# Fitting a nanobody to an MPN domain

The surface this nanobody covers is built mainly from two helices and their neighbouring loops, where arginine, glutamine and lysine sit among hydrophobic side chains. It belongs to the MPN domain of the UPF0758 protein PCC7424_2073 from Gloeothece citriformis.

Target sequence: VEINDPVSAVAALSHDLMWQNQERFAIVLLNVKNQIIGTKLISIGTATETLVHPREIFREVLKQGATKLIIGHNHPSGNVAPSQEDIDLTEQLLKAATFLNFPLLDHLILGNGNHQSLRTVTDL

Starting nanobody: QVQLVESGGGLVQPRGSLRLSCAASGFVSDILLISWYRQAPGKEREMVSTIGMDIDKTNYSDSVKGRFTISRDNAKNTVYLHMNSLKPEDTAVYYCNAIADRGSPWGQGTQVTVSS

Computed backbone of the complex, before any changes:
């Protein structure tokens, strides 16, 4: 499956994220032709803990031989507006991806059939 | 968790040199990379240089490239910023920051002042 628009990215993440009752964080791993080579659930978070382990994400990127990354998480409430914590995490992961020299293409928030891209509020 | 402490700041003359240290403690094996940032009065904090802790890779901002060198001593869990050819515009509080699995902590900062 090729990722070439936001709808296809949402579809790739929806099985793990869209309708879940806890926050989850997942990744989509892509090759140079934007074809999905894997998806992985990275964490299931609580309201008070960090959802994401950057070393685990980038270790998985290297392990699978991915060249591009899409990340996503859900808001169980269905309100997909980004929190400040979401923005801060996105900027942190973008710094790491830039340092490691591969594209982080988007960070998507999913919930109850809705989605929001963090490209509009971050340096993505 | 991970804690960072900067040291080595001070007053230095133009074209002088200074070495800053960023000592990491706690869960240091969680650290992916350490960056130096600086913040001059009235300005936003800006990236200076980054080094990978498990990866042989470094980056520099254009403003310091060729003058500053970042290095690490993994036995001491310490990252160094070797600053040469210092200019008055390098005057700032220098901070280190880690990206790690258990957060992205900052140090307290160390003042570097280059006399004009």
């Amino acid at each position: 499956v090729e990722i070439n628009d936001p709808v296809s990215a949402v579809a790739a993440l929806s099985h793990d994220l869209m309708w879940q009752n806890q926050e989850r964080f997942a990744i989509v791993l892509l090759n140079v032709k934007n074809q999905i080579i894997g998806t992985k659930l990275i964490s299931i978070g609580t309201a008070t803990e960090t959802l994401v382990h950057p070393r685990e994400i980038f270790r998985e990127v290297l392990k699978q031989g991915a060249t591009k990354l899409i990340i996503g998480h859900n808001h169980p409430s269905g309100n997909v507006a980004p929190s400040q914590e979401d923005i801060d995490l996105t900027e942190q992961l973008l710094k790491a991806a830039t340092f490691l020299n591969f594209p982080l293409l988007d960070h998507l928030i999913l919930g109850n059939g809705n989605h929001q891209s963090l490209r509009t509020v971050t340096d993505l | 968790q991970v804690q960072l402490v900067e040291s080595g700041g001070g007053l230095v003359q133009p074209r002088g040199s200074l070495r800053l240290s960023c000592a990491a403690s706690g869960f240091v094996s969680d650290i992916l990379l350490i960056s130096w940032y600086r913040q001059a009065p009235g300005k936003e904090r800006e990236m200076v240089s980054t080094i990978g802790m498990d990866i042989d890779k470094t980056n520099y901002s254009d403003s310091v490239k060729g003058r500053f060198t970042i290095s690490r001593d993994n036995a001491k869990n310490t990252v160094y910023l070797h600053m040469n050819s210092l200019k008055p515009e390098d005057t700032a509080v220098y901070y280190c920051n880690a990206i790690a699995d258990r957060g992205s902590p900052w140090g307290q900062g160390t003042q570097v002042t280059v006399s004009s």

Every structure and every change in binding described here is a computer prediction, and none is a laboratory observation. Residues are numbered sequentially along each chain, without an antibody numbering scheme. Swaps are always in the binder, and each mutant is made from, and compared with, the best design so far, our working design.

## 1. Lys57 to Ala

Lys57, in the binder's CDR2 loop, lies against target Phe99. Is the predicted effect of Lys57 to Ala on affinity positive, negative, or null?

Negative, so we keep the starting design. The mutant has no reliable pose, but alanine probably leaves bare a part of the ring that lysine's long carbon chain covers.

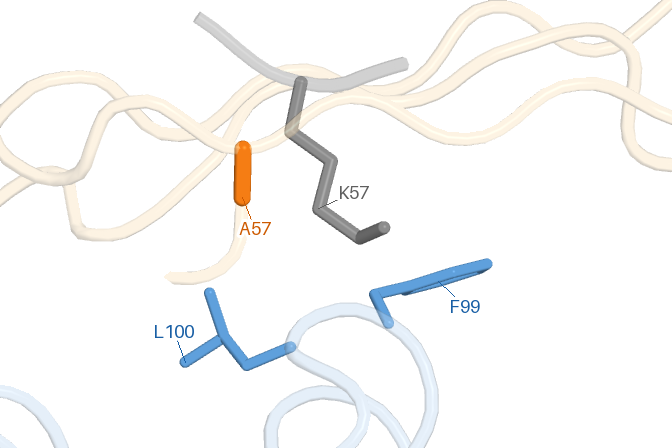
Lys57 to Ala near target Phe99 and Leu100, with the old side chain gray, the new one orange and target residues blue. Throughout, dashed lines are the polar contacts of just the one model drawn; a bond that most other predictions lack is treated as absent in the text.

## 2. Ile51 to Tyr

Ile51 in CDR2 only grazes target Phe99. Is the binder predicted to bind better with Ile51 to Tyr?

No, worse. The model cannot place this mutant with confidence, and so faint a contact does little to explain the loss. Perhaps the larger ring disturbs the binder's own packing.

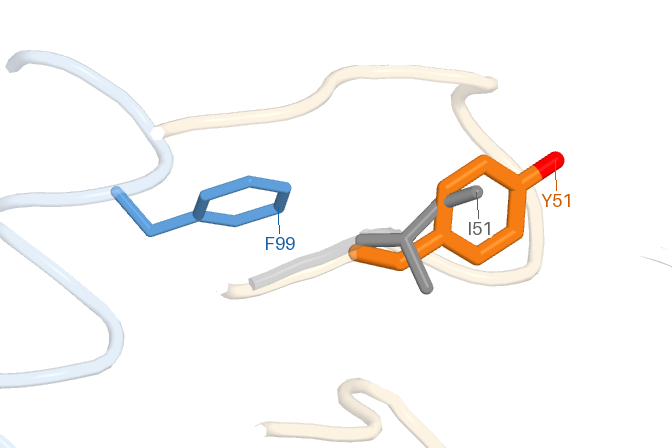
Ile51 to Tyr, laid onto the working design's pose beside target Phe99.

## 3. Lys57 to Glu

Return to binder Lys57, resting on target Phe99, and reverse its charge. Does the Lys57 to Glu mutant hold on more tightly in the model?

Seemingly not; its predicted grip loosens, and no dependable pose emerges. Since alanine also loses, the simplest inference is that lysine's reach matters, perhaps along with its charge.

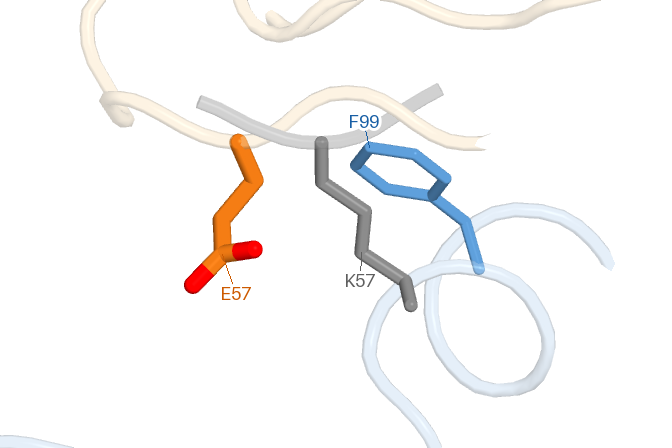
Lys57 to Glu beside target Phe99.

## 4. Asn59 to Leu and Ile99 to Thr

Asn59 in CDR2 also touches target Phe99, while Ile99 in CDR3 meets target Pro54 and Gln92. With leucine at 59 and threonine at 99, is the computed effect on affinity positive, negative, or null?

Negative, and the pose is uncertain. Threonine may offer too little hydrophobic surface, though either swap could be responsible.

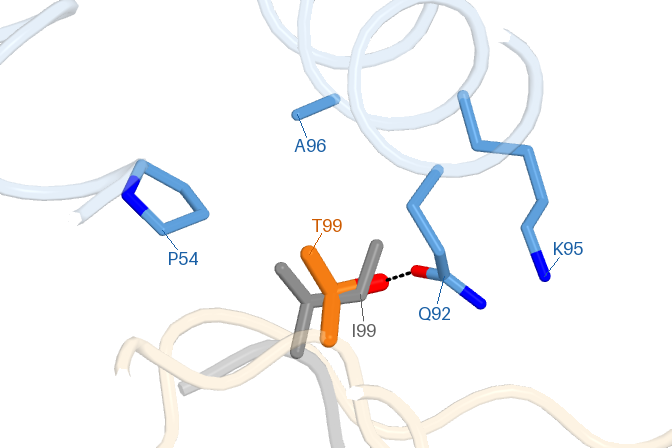
Ile99 to Thr among target Pro54, Gln92, Lys95 and Ala96.

## 5. Asn97 to Tyr

Asn97, at the start of CDR3, just brushes target Lys95. Should we expect better binding with Asn97 to Tyr?

Yes, predicted binding is better, and this becomes the working design. Tyr97 itself only skims target Gln92, but other contacts appear: binder Ile55 meets target Leu100, binder Ile99 reaches target Ala96, and binder Ser104 hydrogen-bonds to target Gln92. The ring may therefore help indirectly, by settling the loops against the helix.

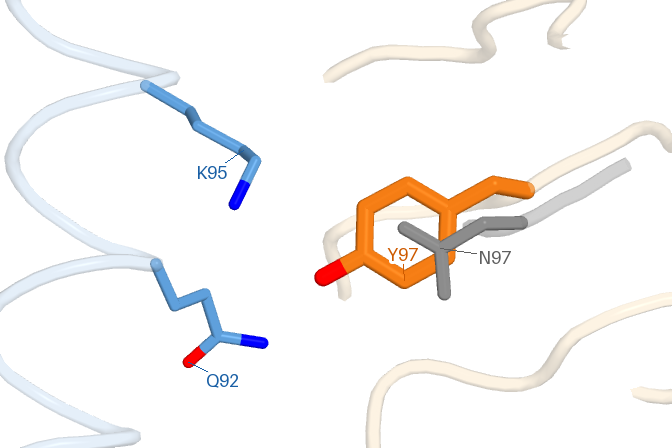
Asn97 to Tyr near target Gln92 and Lys95.

## 6. Tyr97 to Ile and Ile99 to Leu

In CDR3, Tyr97 skims target Gln92, and Ile99 rests on target Pro54, Gln92 and Ala96. Does a mutant with isoleucine at 97 and leucine at 99 hold on more tightly?

Seemingly not; its modelled grip loosens greatly, leaving no trustworthy pose. Removing the ring may undo the previous gain, and leucine's different branching may fit poorly.

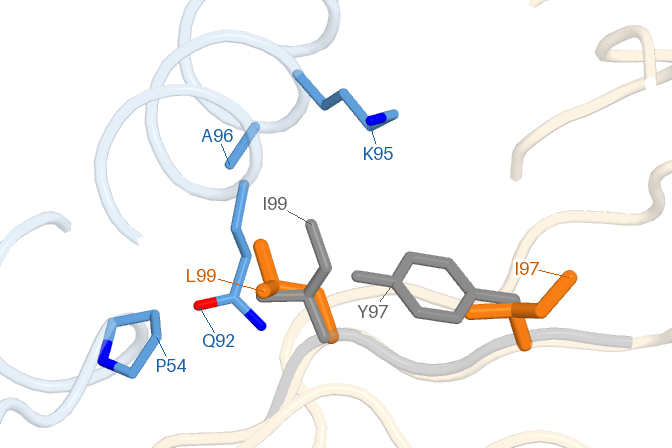
Tyr97 to Ile and Ile99 to Leu, laid onto the working design's pose by target Pro54, Gln92, Lys95 and Ala96.

## 7. Ser29 to Gly, Ile99 to Val and Asp101 to Phe

Ser29 in CDR1 hydrogen-bonds through its backbone to target Arg55. In CDR3, Ile99 touches target Pro54, Gln92 and Ala96, while Asp101 lies against target His53 and Arg55 and bonds to the backbone of Arg55 and Glu56. With glycine, valine and phenylalanine in their respective places, is the predicted effect positive, negative, or null?

Positive, and all three swaps are carried forward. The pose shifts, and Phe101 settles among target Phe25, Ile44, Pro54, Ile57, Ile71 and Leu89. Binder Val99 meets target Gln92 and Lys95. Target Arg55 bonds backbone to backbone with binder Gly29 and gains contacts with binder Val28 and Met53, but loses its salt bridge to binder Asp54. Burying a ring in that hydrophobic pocket plausibly outweighs the lost polar bonds, although no single swap can claim the credit.

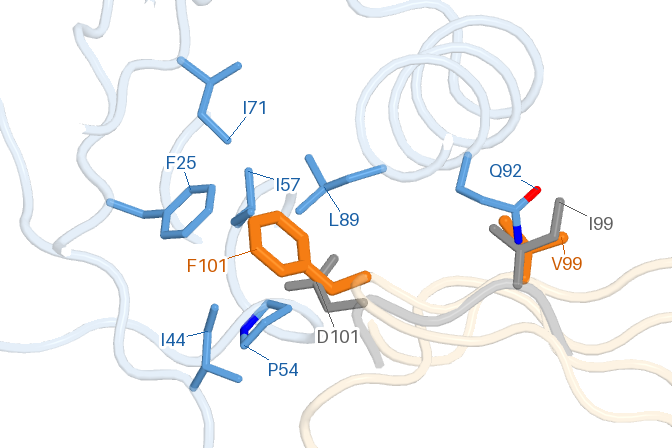
Asp101 to Phe and Ile99 to Val, with the old binder laid onto the new pose, among target Phe25, Ile44, Pro54, Ile57, Ile71, Leu89 and Gln92.

## 8. Leu32 to Thr, Gly52 to Asn and Asp54 to Thr

Leu32 in CDR1 touches target Pro54 and Ala96. In CDR2, Gly52 grazes target Phe99, and Asp54 lies against target Arg55 and Arg59, forming a salt bridge with the latter. Is binding predicted to improve with threonines at 32 and 54 and asparagine at 52?

No, it is far worse, with no reliable pose. Likely costs include the lost charge pair and a smaller hydrophobic contact, and asparagine may also crowd the loop.

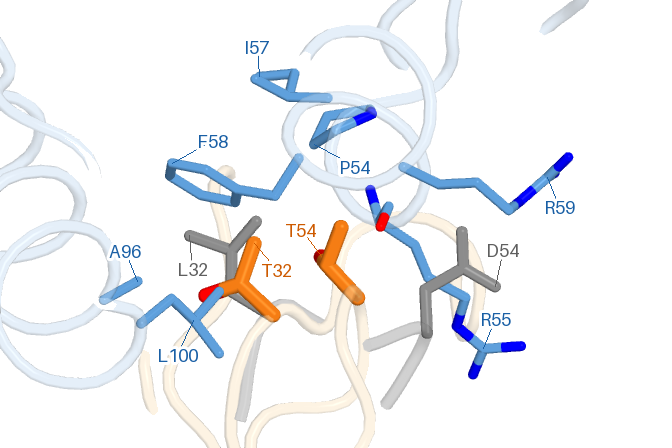
Leu32 to Thr and Asp54 to Thr, laid onto the working design's pose by target Pro54, Arg55, Ile57, Phe58, Arg59, Ala96 and Leu100.

## 9. Asp54 to Phe

Now consider binder Asp54 alone, beside target Arg55 and paired with target Arg59. Does the Asp54 to Phe mutant hold on more tightly?

Seemingly not; its computed grip is far looser. Phe54 finds target Pro54, Arg55 and Phe58, and binder Phe27 and Val99 gain contacts. But the salt bridge is gone, and binder Val28, Leu32 and Met53 each lose a contact. Beside two arginines, a negative charge appears to be worth more than added packing.

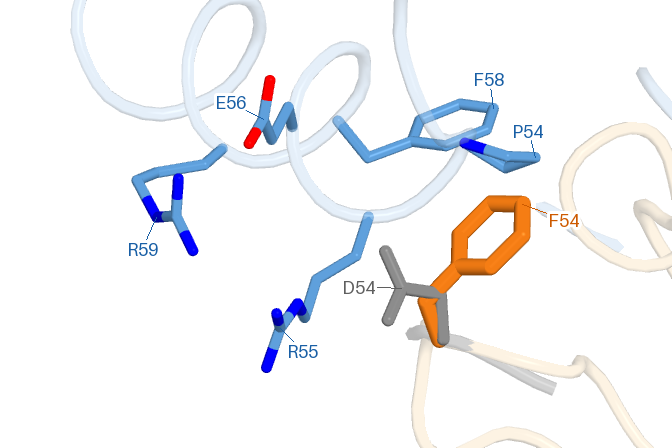
Asp54 to Phe among target Pro54, Arg55, Glu56, Phe58 and Arg59.

## 10. Asp30 to Asn and Phe101 to Tyr

Asp30 in CDR1 lightly touches target Ile44, Gly45 and Pro54, and binder Phe101 occupies the hydrophobic pocket. Is the modelled effect of Asp30 to Asn with Phe101 to Tyr positive, negative, or null?

Strongly negative, and the pose is unsettled. Tyrosine's hydroxyl may be costly to bury among nonpolar side chains, though the lost charge at 30 could also matter.

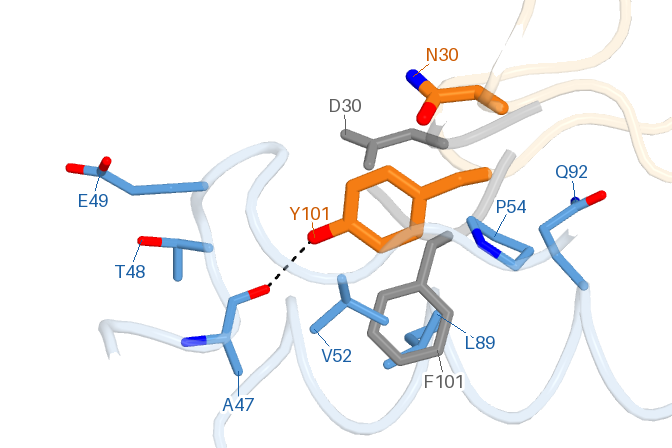
Phe101 to Tyr and Asp30 to Asn, with target Ala47, Thr48, Glu49, Val52, Pro54, Leu89 and Gln92.

## 11. Gly29 to Asp, Asp54 to Phe and Phe101 to Asp

Binder Gly29 bonds to the backbone of target Arg55, binder Asp54 pairs with target Arg59, and binder Phe101 fills the pocket. Do we expect better binding with aspartates at 29 and 101 and phenylalanine at 54?

No, predicted binding is far worse. The pose shifts. Asp29 keeps a bond from its backbone to target Arg55, which Phe54 also touches, and Asp101 meets only target His53 and Pro54. Phe54 is already damaging alone, and vacating the pocket probably hurts too.

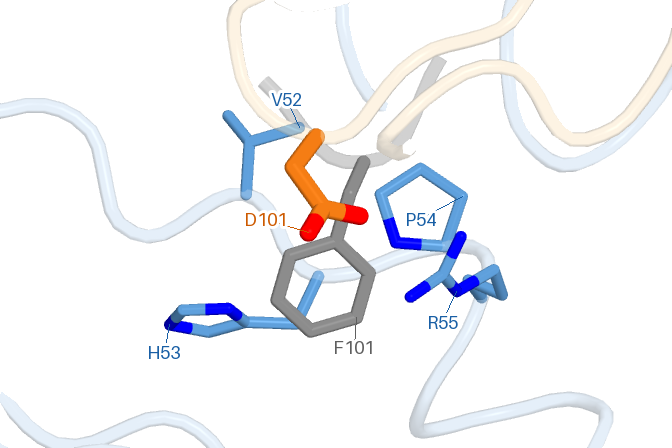
Phe101 to Asp, with the old binder laid onto the new pose, near target Val52, His53, Pro54 and Arg55.

## 12. Asp30 to Asn, Ile55 to Val and Ala98 to Glu

Binder Asp30 brushes target Ile44, Gly45 and Pro54. Ile55 in CDR2 nestles against target Phe58, Arg59 and Leu100, and Ala98 in CDR3 scarcely reaches target Gln92. With asparagine, valine and glutamate there, respectively, does the binder hold on more tightly?

Seemingly not; its predicted grip weakens sharply, and the model cannot settle on a pose. Valine may underfill its site, or glutamate may be hard to accommodate. Asn30 has now appeared in two large losses, but never alone.

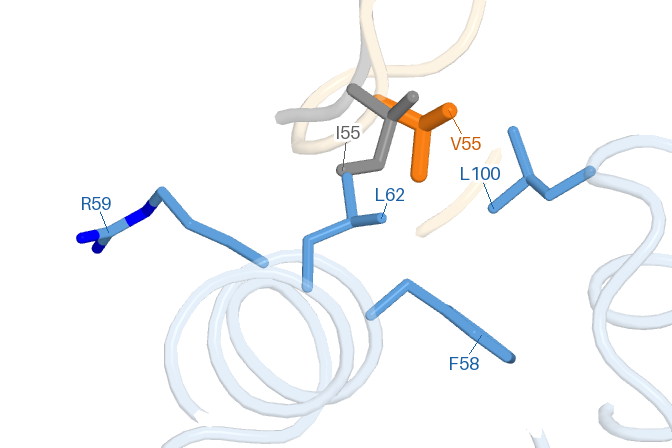
Ile55 to Val, laid onto the working design's pose by target Phe58, Arg59, Leu62 and Leu100.

## 13. Phe27 to Asn and Gly29 to Tyr

In CDR1, Phe27 has no lasting contact with the target, and Gly29 shares a backbone hydrogen bond with target Arg55. Is the computed effect of Phe27 to Asn with Gly29 to Tyr positive, negative, or null?

Positive, and both swaps join the working design. Asn27 touches target Gly45, while Tyr29 keeps the backbone bond and lies against target His53 and Arg55. Aromatic rings suit the flat faces of histidine and arginine, which may explain the gain, though the two swaps are not tested separately.

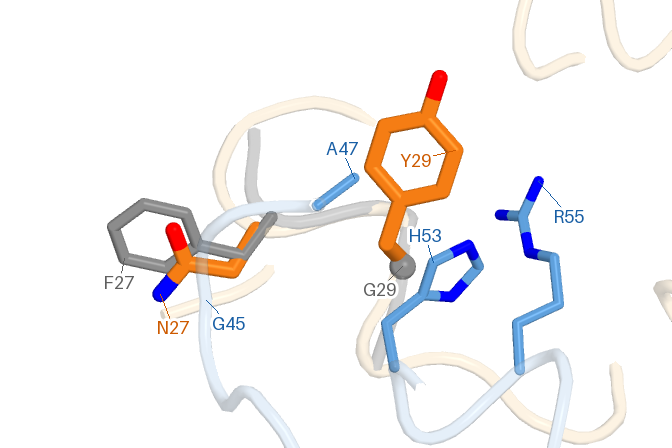
Gly29 to Tyr and Phe27 to Asn near target Gly45, Ala47, His53 and Arg55.

## 14. Leu33 to Glu and Arg102 to Tyr

Leu33 in CDR1 covers target Ala96 and Phe99, and Arg102 in CDR3 forms a salt bridge with target Glu23. Is binding predicted to be better with Leu33 to Glu and Arg102 to Tyr?

No, much worse, and no convincing pose remains. One swap brings a charge to a hydrophobic patch and the other removes a charge pair, so either could explain it.

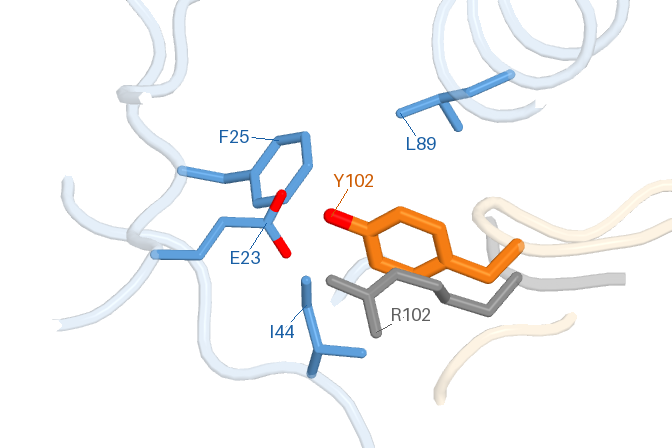
Arg102 to Tyr, laid onto the working design's pose by target Glu23, Phe25, Ile44 and Leu89.

## 15. Thr50 to Arg, Asp54 to Pro and Phe101 to Gln

In CDR2, Thr50 rests on target Phe99 and Asp54 pairs with target Arg59. Binder Phe101 sits in its pocket, now also touching target Ile42 and Leu93. Does a mutant with arginine, proline and glutamine at these positions hold on more tightly?

Seemingly not; its modelled grip is far weaker and its placement uncertain. The salt bridge cannot form, glutamine probably suits the oily pocket poorly, and arginine may crowd target Phe99.

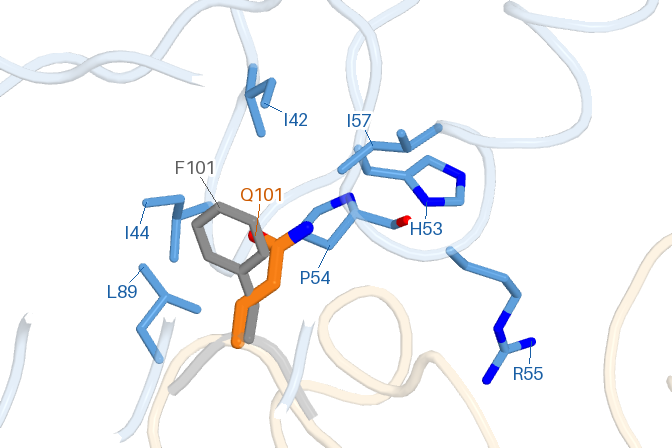
Phe101 to Gln, laid onto the working design's pose by target Ile42, Ile44, His53, Pro54, Arg55, Ile57 and Leu89.

## 16. Asp30 to Trp

Binder Asp30 now hydrogen-bonds to the backbone of target Gly45. Does the model predict better binding with Asp30 to Trp?

No, far worse. There is no dependable pose to inspect, but tryptophan probably loses that bond and is too bulky to sit so close to the target's loop.

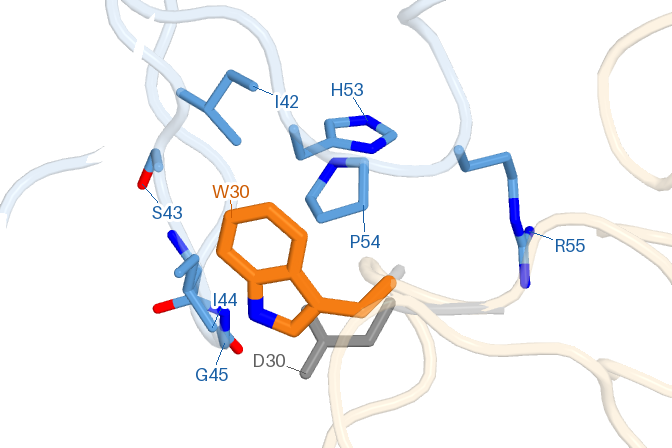
Asp30 to Trp, laid onto the working design's pose by target Ile42, Ser43, Ile44, Gly45, His53, Pro54 and Arg55.

## What this target wants

The best design is mutant 13, predicted to bind far better than the start. It carries Phe27 to Asn, Ser29 to Tyr, Asn97 to Tyr, Ile99 to Val and Asp101 to Phe.

Final nanobody: QVQLVESGGGLVQPRGSLRLSCAASGNVYDILLISWYRQAPGKEREMVSTIGMDIDKTNYSDSVKGRFTISRDNAKNTVYLHMNSLKPEDTAVYYCYAVAFRGSPWGQGTQVTVSS

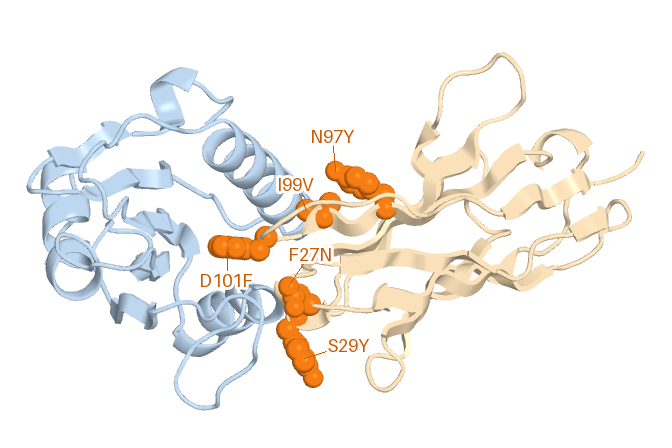
The final complex, with the target pale blue, the binder pale orange and side chains that differ from the start as orange spheres.

The predictions favor a hydrophobic centre. Binder Phe101 fills the pocket around target Phe25, Ile57 and Leu89, while binder Leu32, Leu33, Ile55 and the long chain of Lys57 cover the patch around target Ala96, Phe99 and Leu100.

Around that centre they favor matched polar partners: binder Asp54 with target Arg59, binder Arg102 with target Glu23, and the compact binder Asp30 with the backbone of target Gly45. The CDR1 backbone holds target Arg55, with binder Tyr29 alongside, and in the final model binder Tyr97 and Ser104 both hydrogen-bond to target Gln92.

Single swaps give the clearest predicted preferences: keep tyrosine at binder position 97 and lysine at 57, and avoid bulky aromatics at 30, 51 and 54. Combined swaps suggest, less firmly, avoiding polar groups at 101 and a charge at 33.